User: A phenylalanine sits among leucines in a largely helical site on the chaperone SicA from Oceanospirillales, and I have a nanobody designed against that site.

Target: MGVLRDVLGALGGDHRLLGRLQDGVTIAQCKNIPDEVLEGIYAQGYGHYQSGNMQEAHNLFLYLSFHDHTNPRFLAAFGASCFKLGKADQAAEVLKSALDMNPSDPGPALNLAQTLESLGQHDKARDALLHVCAVSKGKDNYQPLMAMAEGMLERLPVQTAGRGE

Starting binder: EVQLVESGGGLVQPGRSLTLSCAASGSISSFNLMGWYRQAPGKQRELVAAILESFTDYADSVKGRFTISRDNAKNSIYLQMNSLRPEDTALYYCARRFFFNLRSGYWGQGTQVTVSS

Co-folded model of the target and the binder:
Amino acid sequence: MGVLRDVLGALGGDHRLLGRLQDGVTIAQCKNIPDEVLEGIYAQGYGHYQSGNMQEAHNLFLYLSFHDHTNPRFLAAFGASCFKLGKADQAAEVLKSALDMNPSDPGPALNLAQTLESLGQHDKARDALLHVCAVSKGKDNYQPLMAMAEGMLERLPVQTAGRGE
Amino acid sequence: EVQLVESGGGLVQPGRSLTLSCAASGSISSFNLMGWYRQAPGKQRELVAAILESFTDYADSVKGRFTISRDNAKNSIYLQMNSLRPEDTALYYCARRFFFNLRSGYWGQGTQVTVSS
């Protein structure tokens, strides 16, 4: 992966960079990139995503996610683009992280469930779908997502090993 | 799920060298922040060295003496420890984190390094 190398190379030999990232300091902060600039790039990525230019969207969301590794919205968009490009293993890791950062957003959980199903991980997909239902309950704007999650749950094998012993 | 297995620890005299190895059960990707940590008796676990791609970071106490490296073909990272001192005595752990979730990750069982006369 060349994007990460390009980002880190631009910072030179900052011997403390990895520790600062672990403490929540972002590369955008180190490079003095304002939040407004990042939001402009997000808007461009969103436009590409909506237009079906998925590789372009993916590249912008990857850039954003490396520059602000603490932003769940950027990470969710990156994960969604990974899924749309068929990068299922990568999508699962990214979407799980986005979900962990903002568990009240059912979007990443639904995308994660779809990704886990494509990987044959039915028990984990079930957990993600139950999460979608839990956070969507009683919220009108999330009812389409909840209905989709309920439909997927009904189609899962009833003999899921982790729960059905 | 990823498993990490450390090896290469032992008893060595001050001033000698030792190489630690950590084998991962799966591929180490560009998004994996790999590291060595150590815990001496009665002390908190501390970062020794970390690597992400080709970028490395070291604790001040080991700079110039220790070198972290990775071999993606072997799904492994290494810690070359030169000029060992008694204060380097500790249980050394390998750690693997995902760049987009640095607060959690996988840990090995540890390998003991003892530096004494």

Numbering is sequential along each chain, with no antibody scheme. The first variant combines Asp57Glu in CDR2 with Phe100Pro in CDR3. Binder Asp57 touches target His15, while Phe100 lies against that target phenylalanine, Phe66, plus Ser65, Leu75 and Phe78. What happens?

Advisor: All structures and outcomes here are computed predictions, plausible but untested by experiment. Each variant is compared with the template, the best design so far. Here predicted binding is greatly reduced, and no reliable pose emerges. Proline removes a well-surrounded aromatic ring and constrains the backbone, a likely cause, though Glu57 may contribute.

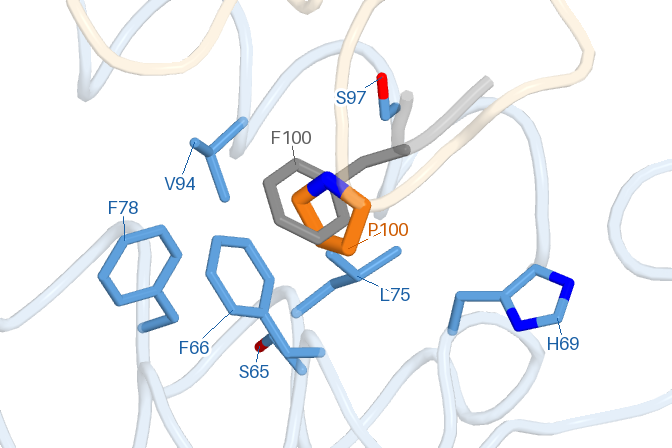
Phe100Pro, with the old side chain gray, the new one orange, and target residues including Phe66, Leu75 and Phe78 blue. Dashes in these pictures mark polar contacts in a single prediction; the text counts only contacts that most of the models share.

User: What about Phe55Gly with Phe99Leu? Phe55 in CDR2 contacts target Leu8 and Leu17, and Phe99 in CDR3 meets target Leu21, Phe66 and His69.

Advisor: The pair is far inferior by the score, and its placement is uncertain. Glycine may strip away hydrophobic contact and loosen CDR2, but the replacements cannot be judged separately.

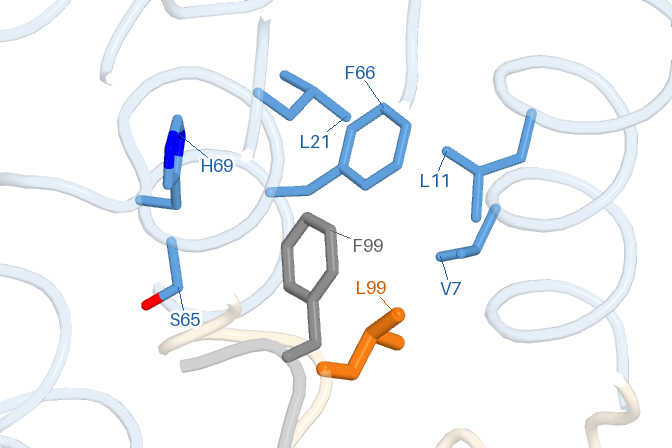
Phe99Leu beside target Leu21, Phe66 and His69.

User: And Ser29Phe with Leu52Ile? Ser29 in CDR1 has no stable partner, while Leu52 in CDR2 touches target Leu4 and Leu8.

Advisor: Predicted affinity is higher, so this becomes the template. In a shifted pose, Phe29 rests on target Asp89 and Gln90, and Ile52 on Leu8 and Phe66. Binder Phe31 trades target Leu62 for Glu93 and Val94. Broader packing plausibly helps, through either replacement or both.

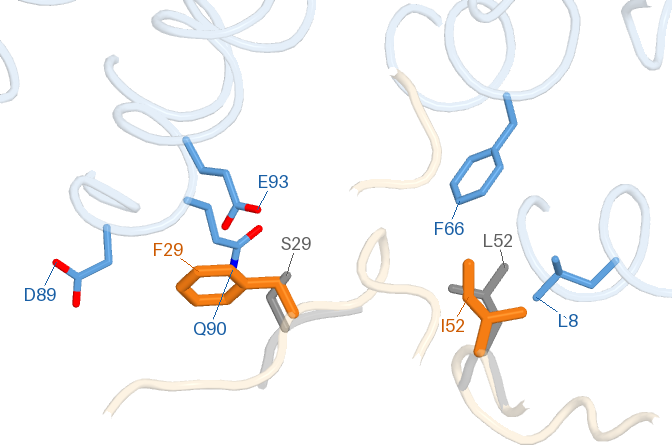
Leu52Ile and Ser29Phe near target Leu8, Phe66, Asp89 and Gln90, with the old binder laid onto the new pose.

User: Arg103 in CDR3 hydrogen-bonds to the backbone of target Gln22. How does Arg103Tyr fare?

Advisor: It is computed to be unfavorable. Tyrosine keeps that bond and adds packing against Gln22, so the contacts do not explain the decline.

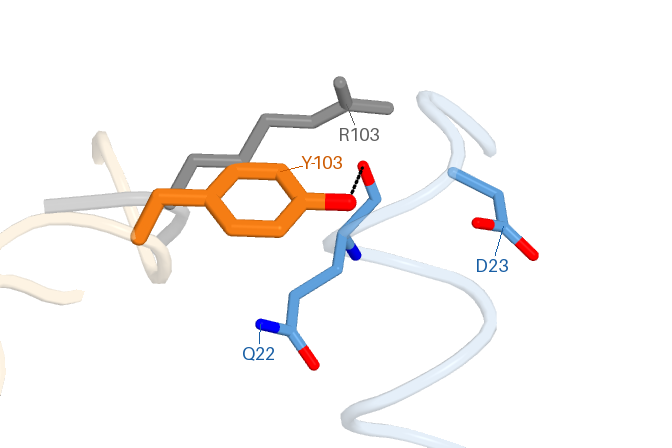
Arg103Tyr beside target Gln22 and Asp23.

User: What of Ile52Leu with Leu102Gly? Ile52 meets target Leu8 and Phe66, and Leu102 in CDR3 covers target Leu21 and Gln22.

Advisor: Predicted affinity is much lower, with no dependable pose. The starting binder docks with Leu52, so suspicion falls on Gly102, which removes a hydrophobic side chain and makes the loop more flexible.

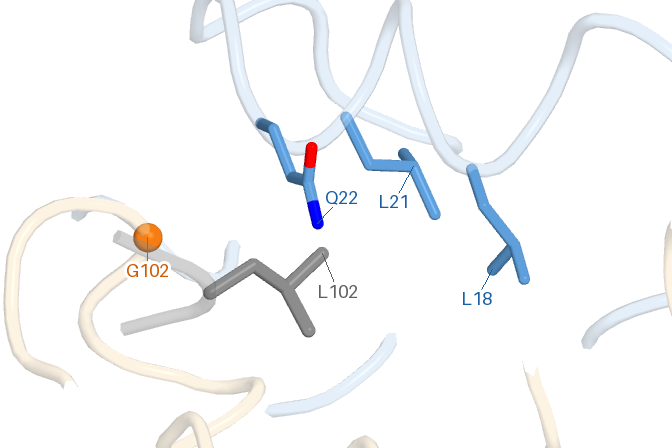
Leu102Gly near target Leu18, Leu21 and Gln22.

User: Leu33 in CDR1 rests against target Leu18. What does Leu33Phe do?

Advisor: Predicted binding is sharply reduced. The ring finds no lasting contact, the pose moves, and binder Asn32 loses its hydrogen bond to target Glu93. The space beside Leu18 probably suits leucine better than a bulkier, rigid ring.

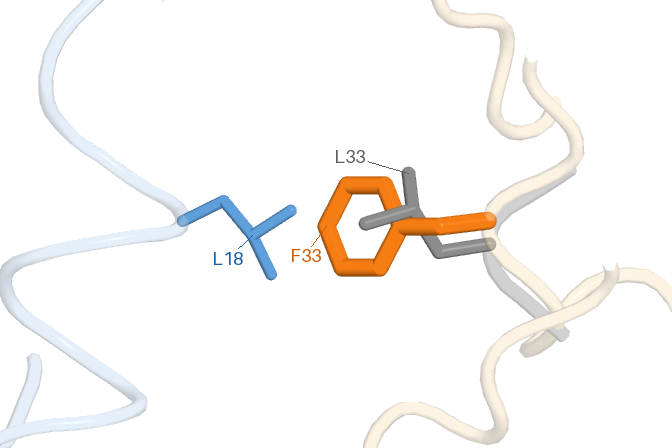
Leu33Phe beside target Leu18.

User: Suppose CDR1 takes Phe29Ser and Asn32Tyr. Phe29 contacts target Asp89 and Gln90, and Asn32 has that bond to Glu93.

Advisor: This variant is inferior by the score. Tyr32 both bonds to and lies against Glu93, but Ser29 has no steady partner. As the pose shifts, binder Phe31 leaves target Glu93 and Val94 for Leu62. The lost packing may outweigh whatever tyrosine adds.

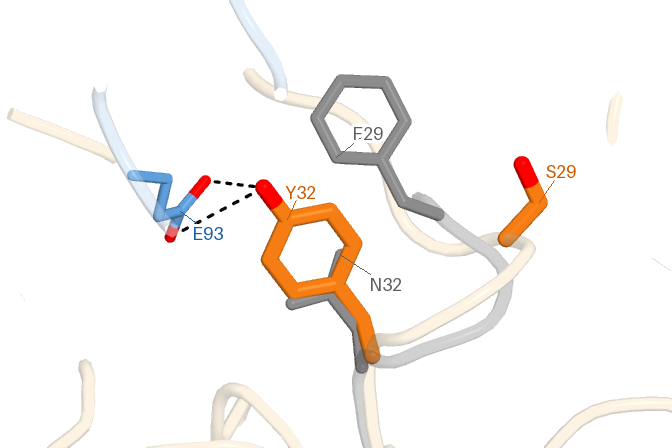
Phe29Ser and Asn32Tyr near target Glu93, with the old binder laid onto the new pose.

User: How about Phe31Leu with Asp57Leu? Phe31 in CDR1 spans target Phe78, Gln90, Glu93 and Val94, while Asp57 only grazes target Leu11, Asp14 and His15.

Advisor: The combination is computed to be strongly unfavorable. Leu57 reaches target Gly13, His15 and Leu18, but Leu31 touches only Phe66 and Phe78, and binder Phe29 loses Gln90. Leucine seems too small to bridge the surface the ring covers, although its effect is not isolated.

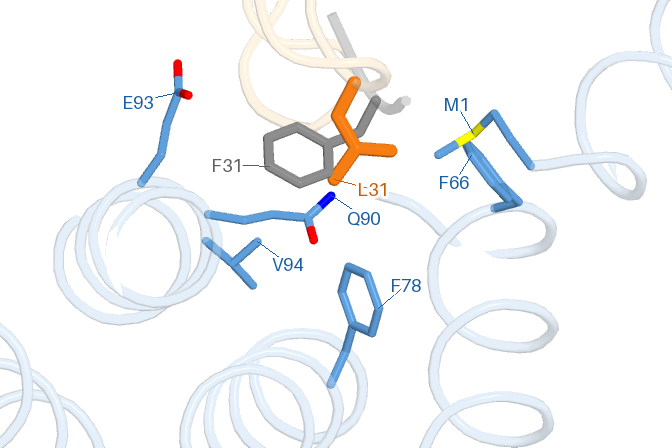
Phe31Leu among target Phe66, Phe78, Gln90, Glu93 and Val94.

User: And Phe29Asn with Leu102Ile? Phe29 lies on target Asp89 and Gln90, Leu102 on target Leu21 and Gln22.

Advisor: Predicted affinity is lower. Ile102 keeps the same partners, whereas Asn29 merely brushes target Glu93, which loses its contacts with binder Phe31 and Asn32. That suggests a loosened CDR1, without excluding a cost from isoleucine's shape.

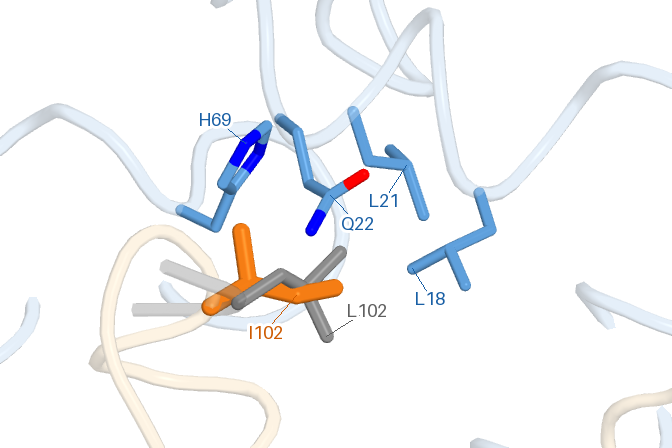
Leu102Ile near target Leu18, Leu21, Gln22 and His69.

User: What follows from Ile52Tyr with Arg97Asn? Ile52 contacts target Leu8 and Phe66, and Arg97 in CDR3 just reaches target Gln22.

Advisor: By the score it is far inferior, and the binder cannot be placed with confidence. Tyrosine may crowd the space beside Phe66, or Arg97 may help shape its loop.

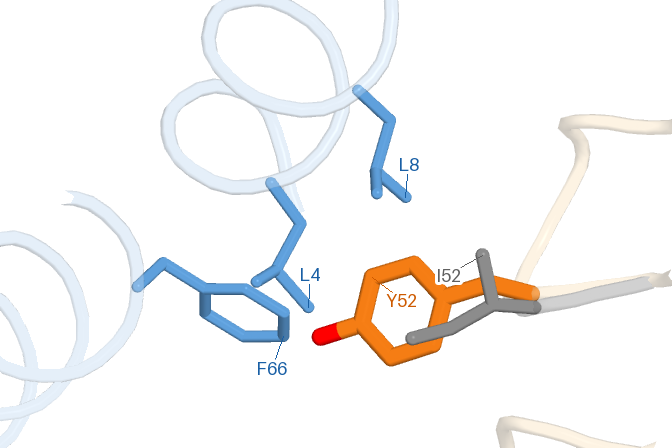
Ile52Tyr near target Leu4, Leu8 and Phe66, with the variant laid onto the earlier design's pose.

User: Consider Phe31Leu with Leu102Met. Phe31 covers target Phe78, Gln90, Glu93 and Val94, and Leu102 meets target Leu21 and Gln22.

Advisor: Predicted binding is greatly reduced, without a credible pose. Both variants carrying Leu31 fare badly, which points to a need for the ring, though flexible methionine could add its own penalty.

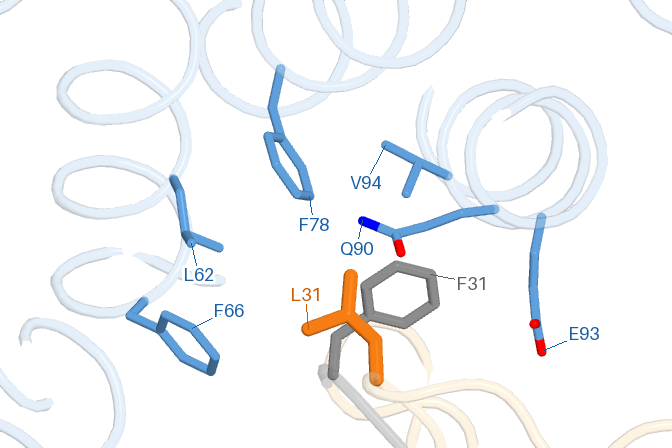
Phe31Leu among target Leu62, Phe78, Gln90 and Val94.

User: What about Asn32His with Phe99Leu? Asn32 hydrogen-bonds to target Glu93, and Phe99 now touches target Leu21 and Phe66.

Advisor: Predicted binding is improved, and both replacements enter the template. Leu99 fits against target Leu21, Phe66 and His69, while His32 only skims Glu93. The pose shifts: binder Leu33 gains target Leu17, Glu53 gains Phe66, and Phe31 exchanges Glu93 for Leu62, while Phe29 leaves Asp89 and Gln90. The smaller leucine may let the loops settle differently, though His32 could share the credit. This also implicates Gly55 in the earlier pairing with Leu99.

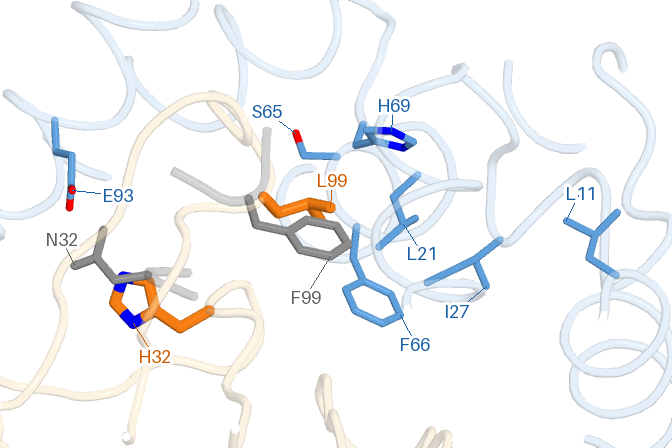
Phe99Leu and Asn32His with target Leu21, Phe66, His69 and Glu93.

User: In this template, Asp57 touches target Arg16 and Leu17 and hydrogen-bonds to the Leu17 backbone. Arg96 in CDR3 forms a salt bridge with target Glu93. What do Asp57Trp and Arg96Asp do?

Advisor: Together they give much lower predicted affinity and no trustworthy pose. Asp96 would face a like charge, and bulky tryptophan cannot accept a hydrogen bond as aspartate does. Either could be responsible.

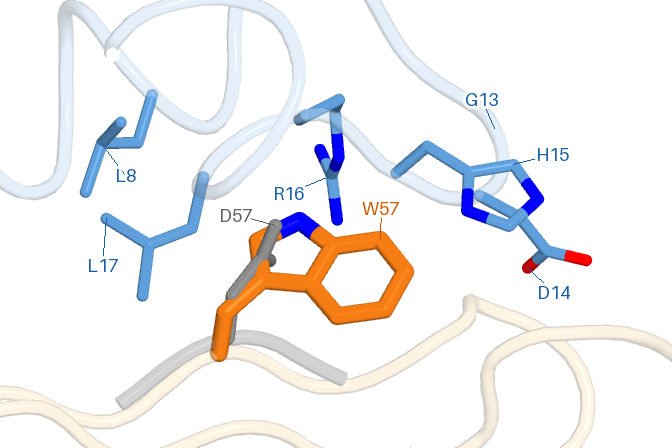
Asp57Trp near target His15, Arg16 and Leu17, with the variant laid onto the earlier design's pose.

User: Phe55 now contacts target Leu4, Ile27, Lys31 and Phe66. How does Phe55Ile compare?

Advisor: It is superior by the score and becomes the template. Ile55 nestles against target Leu17 and Ile27. A compact, branched side chain probably matches this aliphatic patch better than a ring, while retaining hydrophobic contact that glycine cannot offer.

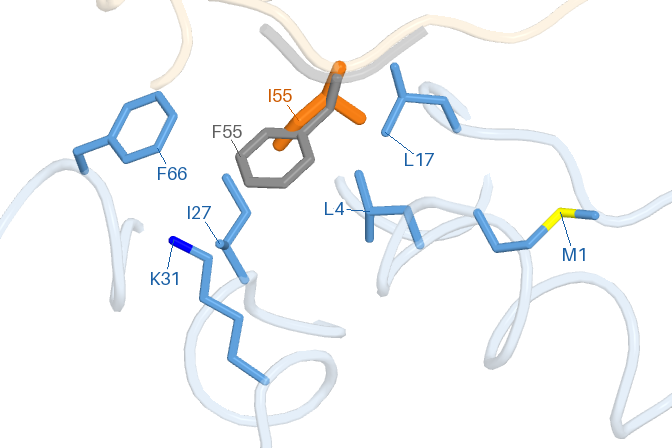
Phe55Ile among target Leu4, Leu17, Ile27, Lys31 and Phe66.

User: And Glu53Tyr with Phe98Leu? Glu53 in CDR2 leans on target Phe66, and Phe98 in CDR3 on target Glu93 and Val94.

Advisor: That pair is computed to be highly unfavorable. Tyr53 contacts target Leu62 and Phe66, but Leu98 scarcely reaches Glu93 and Ser97. The pose moves, and binder Asp57 loses both its hydrogen bond and its packing with target Leu17. The smaller residue at 98, the larger one at 53, or both may unseat the binder.

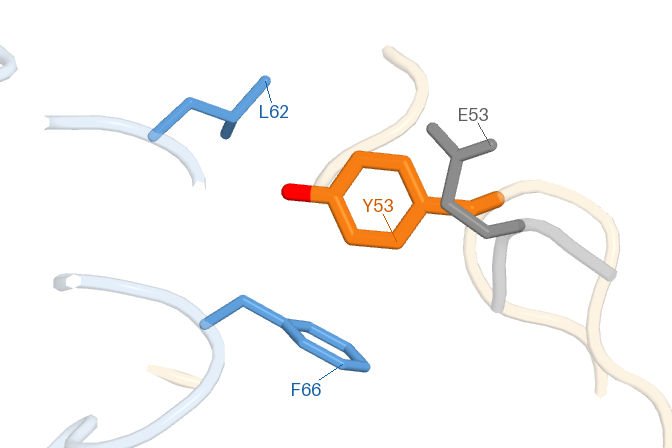
Glu53Tyr beside target Leu62 and Phe66.

User: Which design is best overall?

Advisor: The template carrying Ser29Phe, Asn32His, Leu52Ile, Phe55Ile and Phe99Leu. Its predicted affinity is far higher than the starting binder's, and its interface is modelled with confidence.

Final binder: EVQLVESGGGLVQPGRSLTLSCAASGSIFSFHLMGWYRQAPGKQRELVAAIIESITDYADSVKGRFTISRDNAKNSIYLQMNSLRPEDTALYYCARRFLFNLRSGYWGQGTQVTVSS

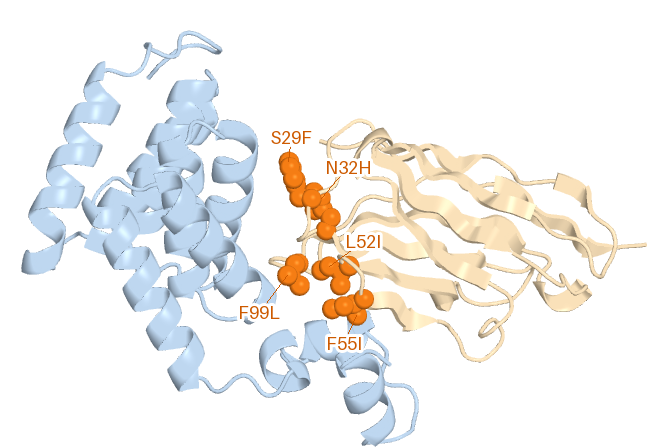
The final complex, with the target pale blue, the binder pale orange, and side chains that differ from the start as orange spheres.

User: What does this target want from a binder?

Advisor: The predictions favor closely fitted hydrophobic packing around target Phe66. Aromatic rings suit binder positions 31 and 100, both against target Phe78, and probably 98, against Glu93 and Val94. Aliphatic side chains suit the neighboring surface: binder Ile52 and Leu99 on target Phe66, Leu33 and Leu102 on target Leu18, and Ile55 on target Leu17 and Ile27.

Polar contacts complete the modelled interface, with binder Asp57 bonded to the target Leu17 backbone, Arg96 paired with target Glu93, and framework Asp60 with target Arg16. Binder Phe29 and His32 are retained but have no firm final contacts.

Single replacements give the clearest predicted preferences: leucine over phenylalanine at 33, isoleucine over phenylalanine at 55, and arginine over tyrosine at 103. Less directly, the paired variants argue against glycine or proline at packing positions, smaller side chains at 31 and 98, bulky rings at 52, 53 and 57, and a negative charge facing target Glu93.